# Fitting a minibinder to a leucine patch ringed with charges

An oily patch surrounded by charged side chains poses two problems at once. A binder has to cover the hydrocarbon, and it has to offer partners to any charges it pulls away from water. The site on thioredoxin domain-containing protein 17 from Parasitengona presented this mix, with leucines and a methionine bordered by arginines and acidic residues. All structures and binding effects described here were predicted by computer, and none were measured.

Target sequence: MNEITVNSCSELNETLQQKKNEFRKIFILFTGSKDSEGNSWCPDCVKAEPVVKKTITKYSDQPSSLFVTAFVGARDVWKSAENAFRTSKDYRVRCVPTILKYGTSLRLEENQCADESLLEMLLEEE

Starting minibinder, 66 residues: NKELIKELKEILKADSKKDFIIQFEKFVEENGLKFEFDPKDYASDGIEERYWQARTFIKELLRKLQ

The two are predicted to dock like this:
Amino acid sequence: MNEITVNSCSELNETLQQKKNEFRKIFILFTGSKDSEGNSWCPDCVKAEPVVKKTITKYSDQPSSLFVTAFVGARDVWKSAENAFRTSKDYRVRCVPTILKYGTSLRLEENQCADESLLEMLLEEE
Amino acid sequence: NKELIKELKEILKADSKKDFIIQFEKFVEENGLKFEFDPKDYASDGIEERYWQARTFIKELLRKLQ
Repeated sequence: MNEITVNSCSELNETLQQKKNEFRKIFILFTGSKDSEGNSWCPDCVKAEPVVKKTITKYSDQPSSLFVTAFVGARDVWKSAENAFRTSKDYRVRCVPTILKYGTSLRLEENQCADESLLEMLLEEE
Repeated sequence: NKELIKELKEILKADSKKDFIIQFEKFVEENGLKFEFDPKDYASDGIEERYWQARTFIKELLRKLQ
């Protein structure tokens, strides 16, 4: 499947507006931003990352699917109640990591994002 | 716990979402399990979200039992 990375809620909104008619399925991973050394403040995000990468590679032959990685900010930015990903009526992100099937309420949260069988179930959901 | 695994796999094969939910809720009650539907601010009465969350719970439970 195709992959894109975005670093803000505004960038995510623009990307989805541009891509929504190009893809049948769009999935969004909301995850903690990394520092300048590539380190994450989010332990559950760190645990999920290798499992997510491995799992989406199994679906590399799905050109009609898009997987977007959205970095939600550093820890203090994410913990703000005013974080745009939290306040957005489209995403309503309450924890990280979260994987959302865009256009639905179907999501995996926290340690579920590190469960390969749950990831497969979400990616295969029609 | 082969019996539990067998029952959970049969629930996953239910003919409809309503039948699945009925069988799942019966299984939860009979086995004294703690499951609560998380209504999330949006679809508190949606059969789709109940079906999704129950399926994720079953898969998580199966992973622990196997």

In the starting model, the binder's third helix lay against the target's L106, L108, L118, M121 and L122, while a binder loop approached the target's R94 and R107. Below, residues numbered up to 66 belong to the binder, and higher numbers to the target. Each step altered the best design so far, called the reference.

## Step 1: D38H, E49L and R63E

In the loop, D38 formed a salt bridge with R94 and sat near the like-charged E109. On the third helix, E49 hydrogen-bonded to S105 and R63 paired with D115.

Predicted binding was much weaker, and the variant had no reliable placement on the target. Giving up these polar partnerships together, while putting an acid where D115 might repel it, was probably too costly.

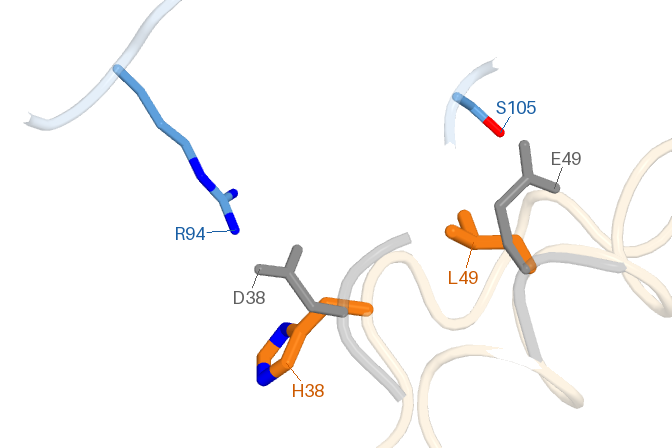
D38H and E49L near the target's R94 and S105, overlaid on the earlier pose, with old side chains gray, new ones orange and target residues blue. Only one of the repeated predictions is pictured each time, with dashes for its possible hydrogen bonds; the text goes by what most predictions agree on, which may be fewer bonds.

## Step 2: D38Y, W52I and T56S

Alongside the change at D38, R94's partner, came two on the helix. W52 rested on L106, L108, M121 and L122 and hydrogen-bonded to the R107 backbone, while T56 touched L118 and M121.

The variant scored far below the reference, and its position was uncertain. Isoleucine and serine offered less surface to the oily patch, a plausible cost, though the loss of the acid may also have mattered.

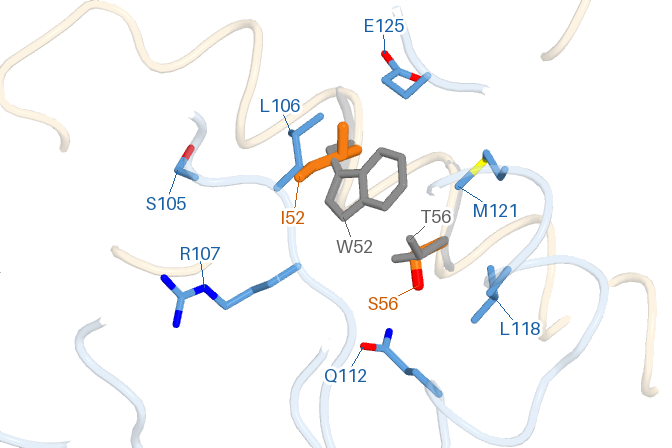
W52I and T56S overlaid on the earlier pose, with target residues including L106, R107, L118 and M121.

## Step 3: K40R, W52M and E60W

K40 lay against R94 and R107 despite sharing their charge. W52 covered the middle of the patch, and E60 touched L118.

The predicted effect was strongly negative, with no dependable binding geometry. Flexible methionine may have been a poor substitute for a flat, hydrogen-bonding ring, but the changes could not be separated.

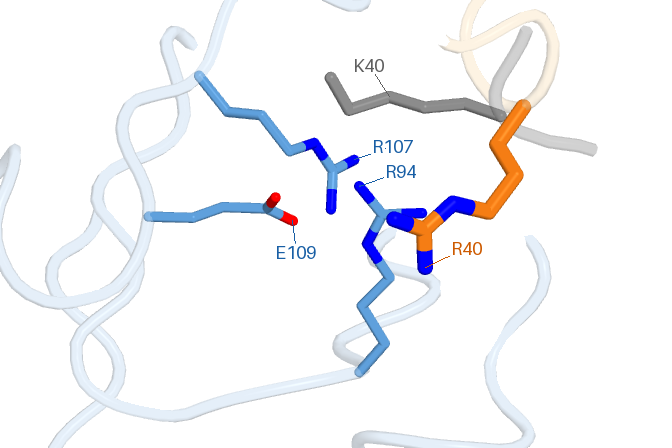
K40R overlaid on the earlier pose, near the target's R94, R107 and E109.

## Step 4: D38S, T56W and K59Q

D38 supplied the salt bridge to R94, and both T56 and K59 leaned on L118 and M121.

This design was predicted to bind far more weakly and lacked a well-defined position. Tryptophan might have been too bulky at 56, although either of the other changes could have contributed.

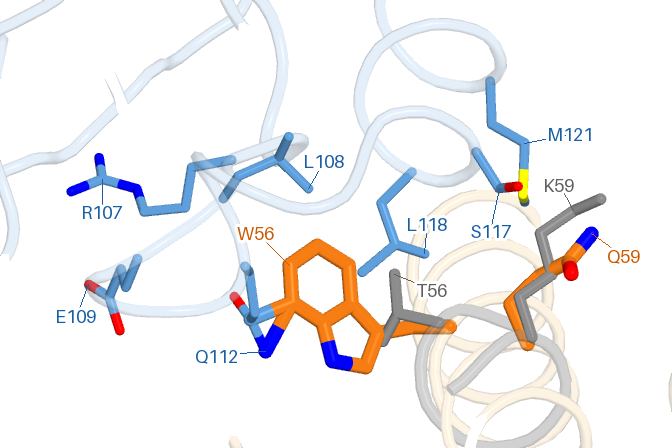
T56W and K59Q, with target residues including L108, Q112, L118 and M121.

## Step 5: W52F and K59L

Both changes faced the oily patch, where W52 also bonded to the R107 backbone and K59 touched L118 and M121.

Predicted binding was reduced. F52 and L59 touched the same hydrophobic residues as before, but the bond to R107 disappeared, since phenylalanine has no ring NH to donate. That was a likely cost, perhaps compounded by E48 moving near the like-charged E125.

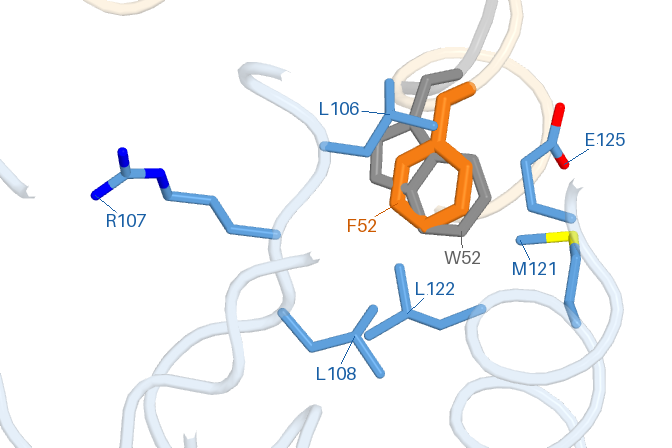
W52F among the target's L106, R107, L108, M121, L122 and E125.

## Step 6: D38N and R63L

D38 and R63 formed salt bridges at opposite ends of the site, with R94 and D115 respectively.

Predicted binding was sharply reduced, and no convincing complex emerged. Neutralizing both may have removed the attractions that oriented the binder. The starting design remained the reference.

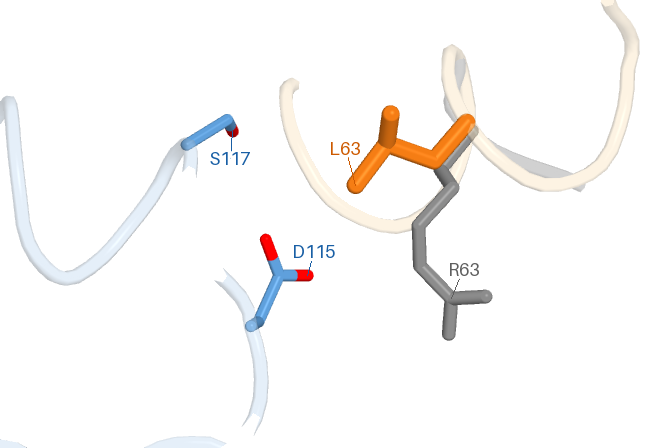
R63L overlaid on the earlier pose, near the target's D115 and S117.

## Step 7: T56V

T56 sat in the third helix against L118 and M121.

The variant was predicted to bind more tightly and became the reference. V56 kept the contact with L118, though not with M121. Valine has nearly threonine's shape, with a methyl in place of the hydroxyl, so the gain probably came from putting hydrocarbon against leucine without adding much bulk.

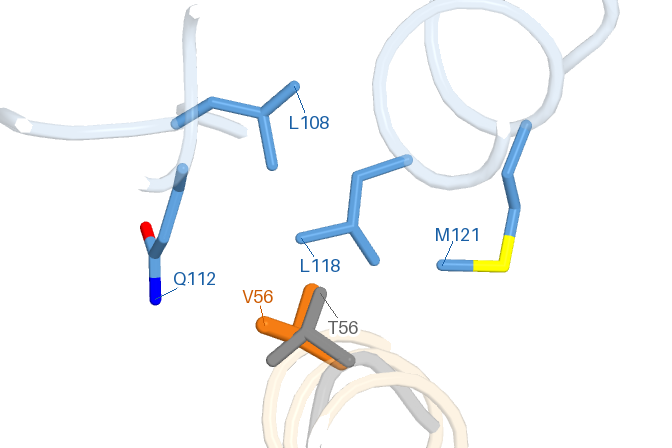
T56V near the target's L108, Q112, L118 and M121.

## Step 8: D38E and K59V

D38 still paired with R94, and K59 lay along L118 and M121.

Predicted binding was stronger, and both changes were carried forward. V59 added contact with S117, while E38 had no lasting partner. Instead, D41 took over the salt bridge to R94 and made a backbone hydrogen bond to R92, which Y42 now also touched. E49 left S105, and K40 moved away from R94's positive charge. The rearranged loop may have mattered as much as the valine.

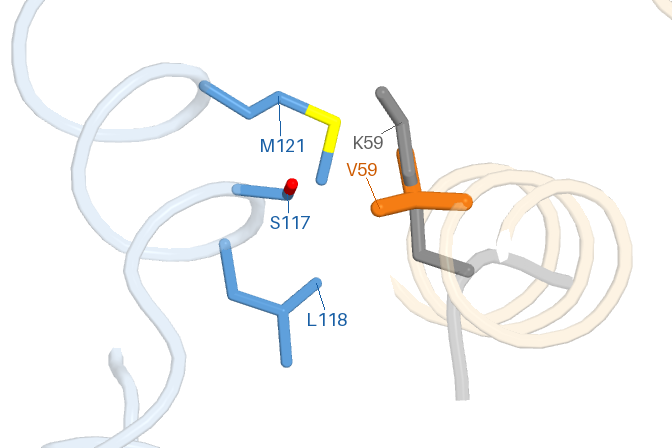
K59V beside the target's S117, L118 and M121.

## Step 9: Y42P

In the binder's loop, Y42 spread across R92, R107 and E109 and hydrogen-bonded to E109.

The predicted effect was negative. P42 touched only R92, and D41 lost its bonds to R92 and R94. Proline lacks tyrosine's reach and restricts the backbone, so it probably disturbed the neighboring contacts as well as giving up its own.

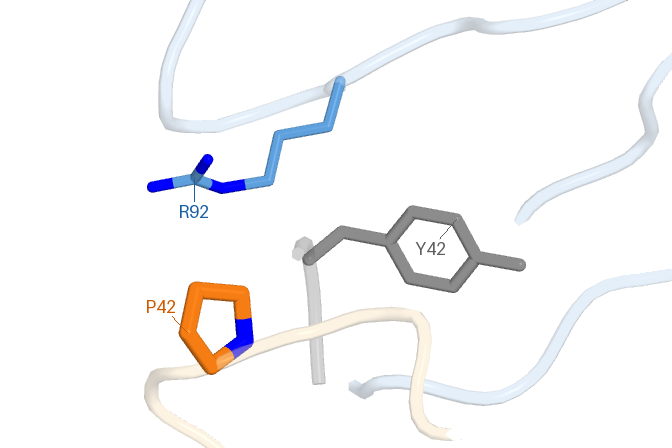
Y42P near the target's R92, with the old binder overlaid on the new pose.

## Step 10: F37Y and Y42P

F37, in the loop, had no consistent contact with the target, whereas Y42 touched R92, R107 and E109.

The pair scored below the reference. Y37 found no partner and P42 only grazed R92. E38 picked up R94 as D41 let go, but also came near E109's negative charge. Given the previous step, proline seemed sufficient to explain the decline.

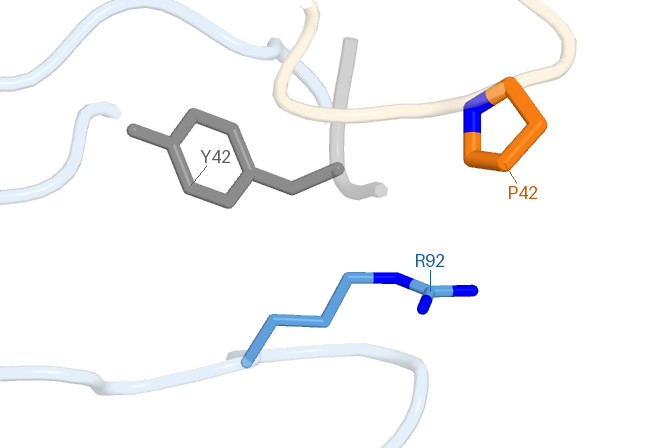
Y42P and the target's R92, with the old binder superimposed on the new pose.

## Step 11: K40S and R55H

K40 now formed a salt bridge with E109. On the helix, R55 lay against M121 and paired with E125.

Predicted binding was far weaker. S40 just brushed S105, and H55 kept M121 but lost E125. New salt bridges appeared elsewhere, including one from K17 to E125, but apparently could not make up for removing the positive charges and unsettling the loop.

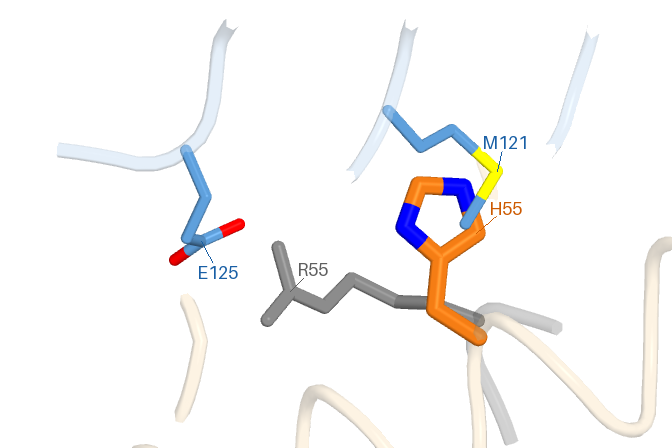
R55H near the target's M121 and E125.

## Step 12: Y42G, V59I and E60Y

Y42 covered R92, R107 and E109, and V59 touched S117, L118 and M121. E60 contacted L118 close to the like-charged D115.

The design scored well below the reference, a large drop. G42 and Y60 made no stable contacts, I59 touched only L118, and the salt bridges from K40 and D41 were lost. Removing the tyrosine ring at 42 was a likely contributor.

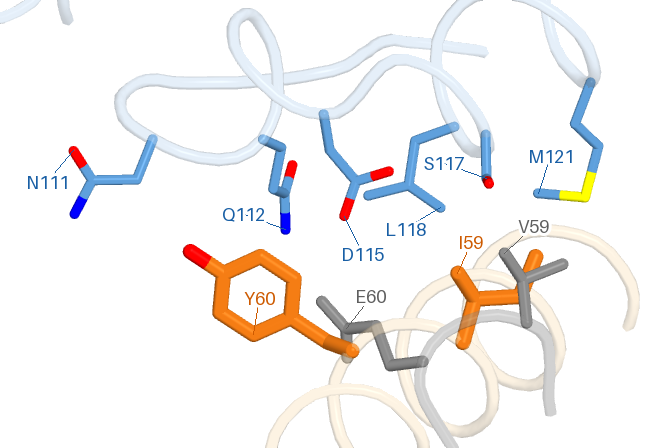
V59I and E60Y, with target residues including D115, S117, L118 and M121.

## Step 13: Y42P and R63K

Y42 lay across R92, R107 and E109, while R63 paired with D115.

Weaker binding was predicted. K63 preserved the salt bridge, but the loop shed the same contacts as with Y42P alone, pointing to proline as the probable cause.

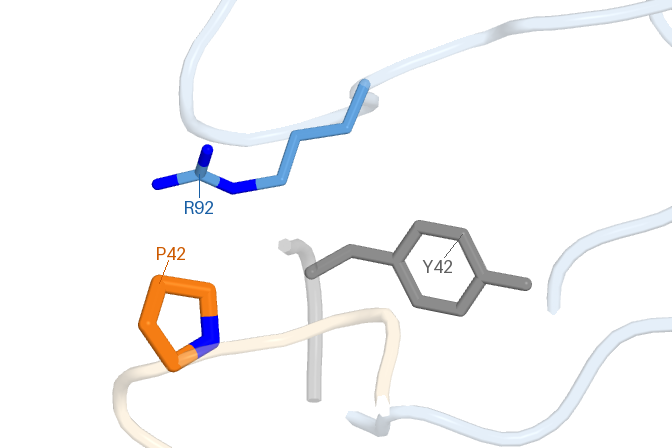
Y42P beside the target's R92, with the old binder laid over the new pose.

## Step 14: A43R

The loop residue A43 made only glancing contact with S105.

Predicted binding was reduced. R43 skimmed K89 and D90 without forming a salt bridge, D41 lost its bonds to R92 and R94, and Y42 left R107. A long, positive side chain may have displaced the loop from this arginine-rich surface.

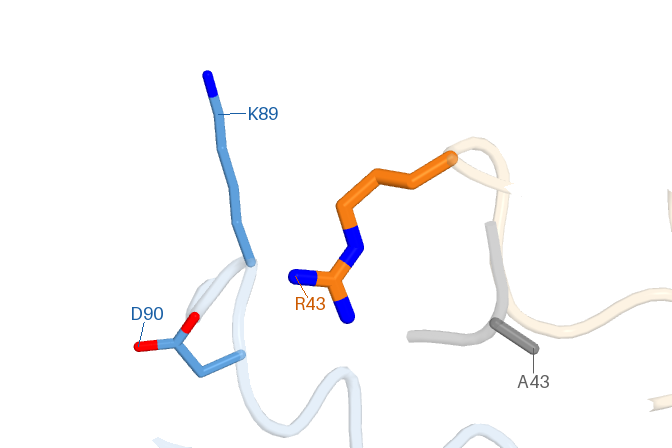
A43R near the target's K89 and D90, with the old binder overlaid on the new pose.

## Step 15: S44D, V59S and E60Q

S44, in the loop, had no regular partner. V59 touched S117, L118 and M121, and E60 met L118 near D115.

Predicted binding was improved, making this the new reference. D44 formed a salt bridge with R92, and E48 gained contact with T104 and hydrogen bonds to S105. S59 and Q60 touched the target only lightly, and K40 and Y42 lost their polar bonds to E109. The new ion pair and the removal of an acid near D115 could both have helped, but neither was tested alone.

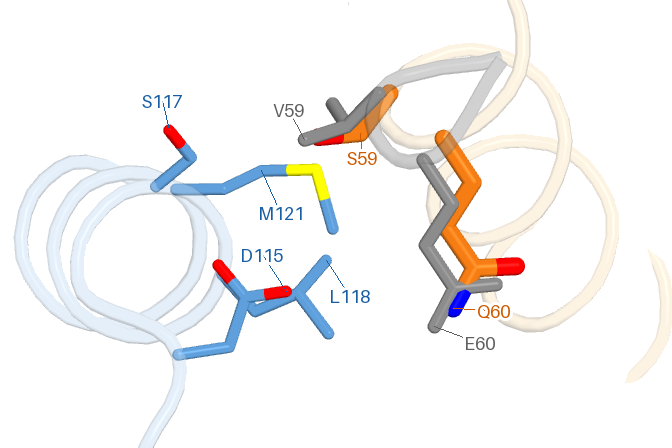
V59S and E60Q near the target's D115, S117, L118 and M121.

## Step 16: Y42P and R55K

Y42 still rested on R92, R107 and E109, and R55 touched M121 while pairing with E125.

The variant was predicted to bind more weakly. K55 retained arginine's partners, but P42 lost touch with the target, and D41 and D44 lost their salt bridges. Proline again appeared to disrupt the loop, though lysine may have shared the blame.

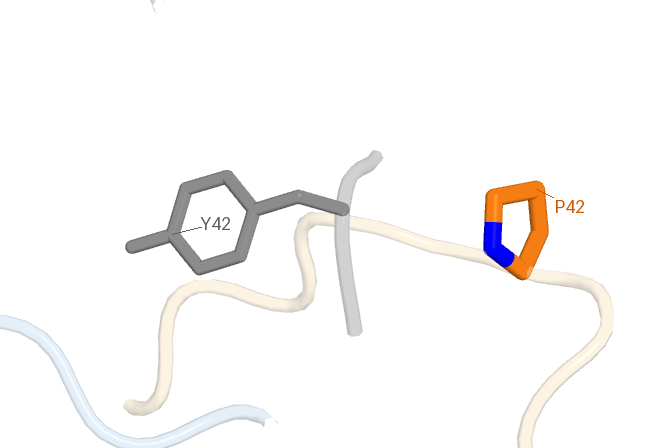
Y42P, with the old binder overlaid on the new pose and no target residue close enough to draw.

## Step 17: F20T and R55K

F20, in the second helix, had no sustained target contact. R55 engaged M121 and E125.

The predicted effect was negative. T20 stayed off the interface and K55 kept both partners, yet D41 lost its bonds to R92 and R94, and Y42 left R92. The local contacts did not explain that shift.

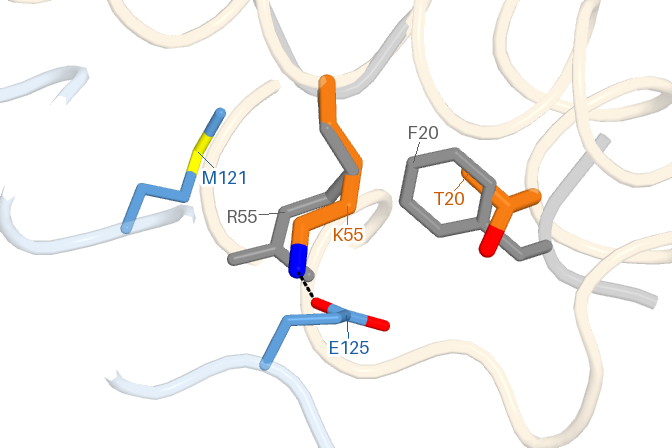
R55K and F20T, with the target's M121 and E125.

## What this target wants

The best design came from step 15 and was predicted to bind far more tightly than the start, with a confidently modelled interface. Relative to the start, it carried D38E, S44D, T56V, K59S and E60Q.

Final sequence: NKELIKELKEILKADSKKDFIIQFEKFVEENGLKFEFEPKDYADDGIEERYWQARVFISQLLRKLQ

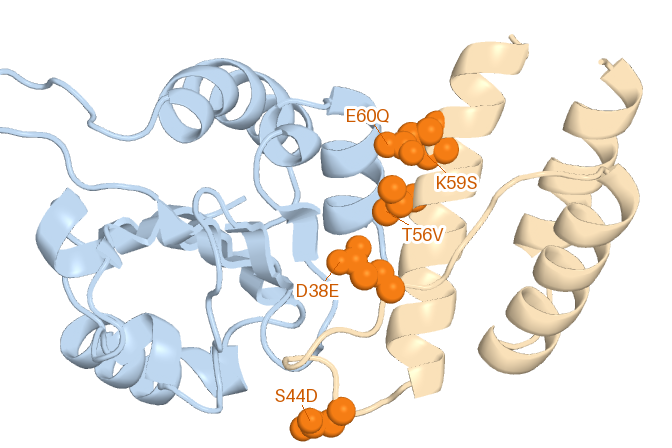
The final complex, with the target pale blue, the binder pale orange and side chains that differ from the start as orange spheres.

On the oily patch, the predictions favored tryptophan at binder position 52, covering L106, M121 and L122 while bonding to the R107 backbone, and a compact hydrophobic residue at 56 against L118. Positions 59 and 60 tolerated neutral polar side chains.

Around the rim, they favored complementary chemistry: acids at 41 and 44 for R94 and R92, tyrosine at 42 across R92, R107 and E109, and arginines at 55 and 63 for E125 and D115. E48 and Y51 supplied hydrogen bonds to S105 and E125, although they, like D41, were never varied.

The predictions argued most directly against proline at 42 and arginine at 43. Replacing W52 or R55, or neutralizing rim charges that had a partner, also tended to fare poorly, though these changes always came in combination with others.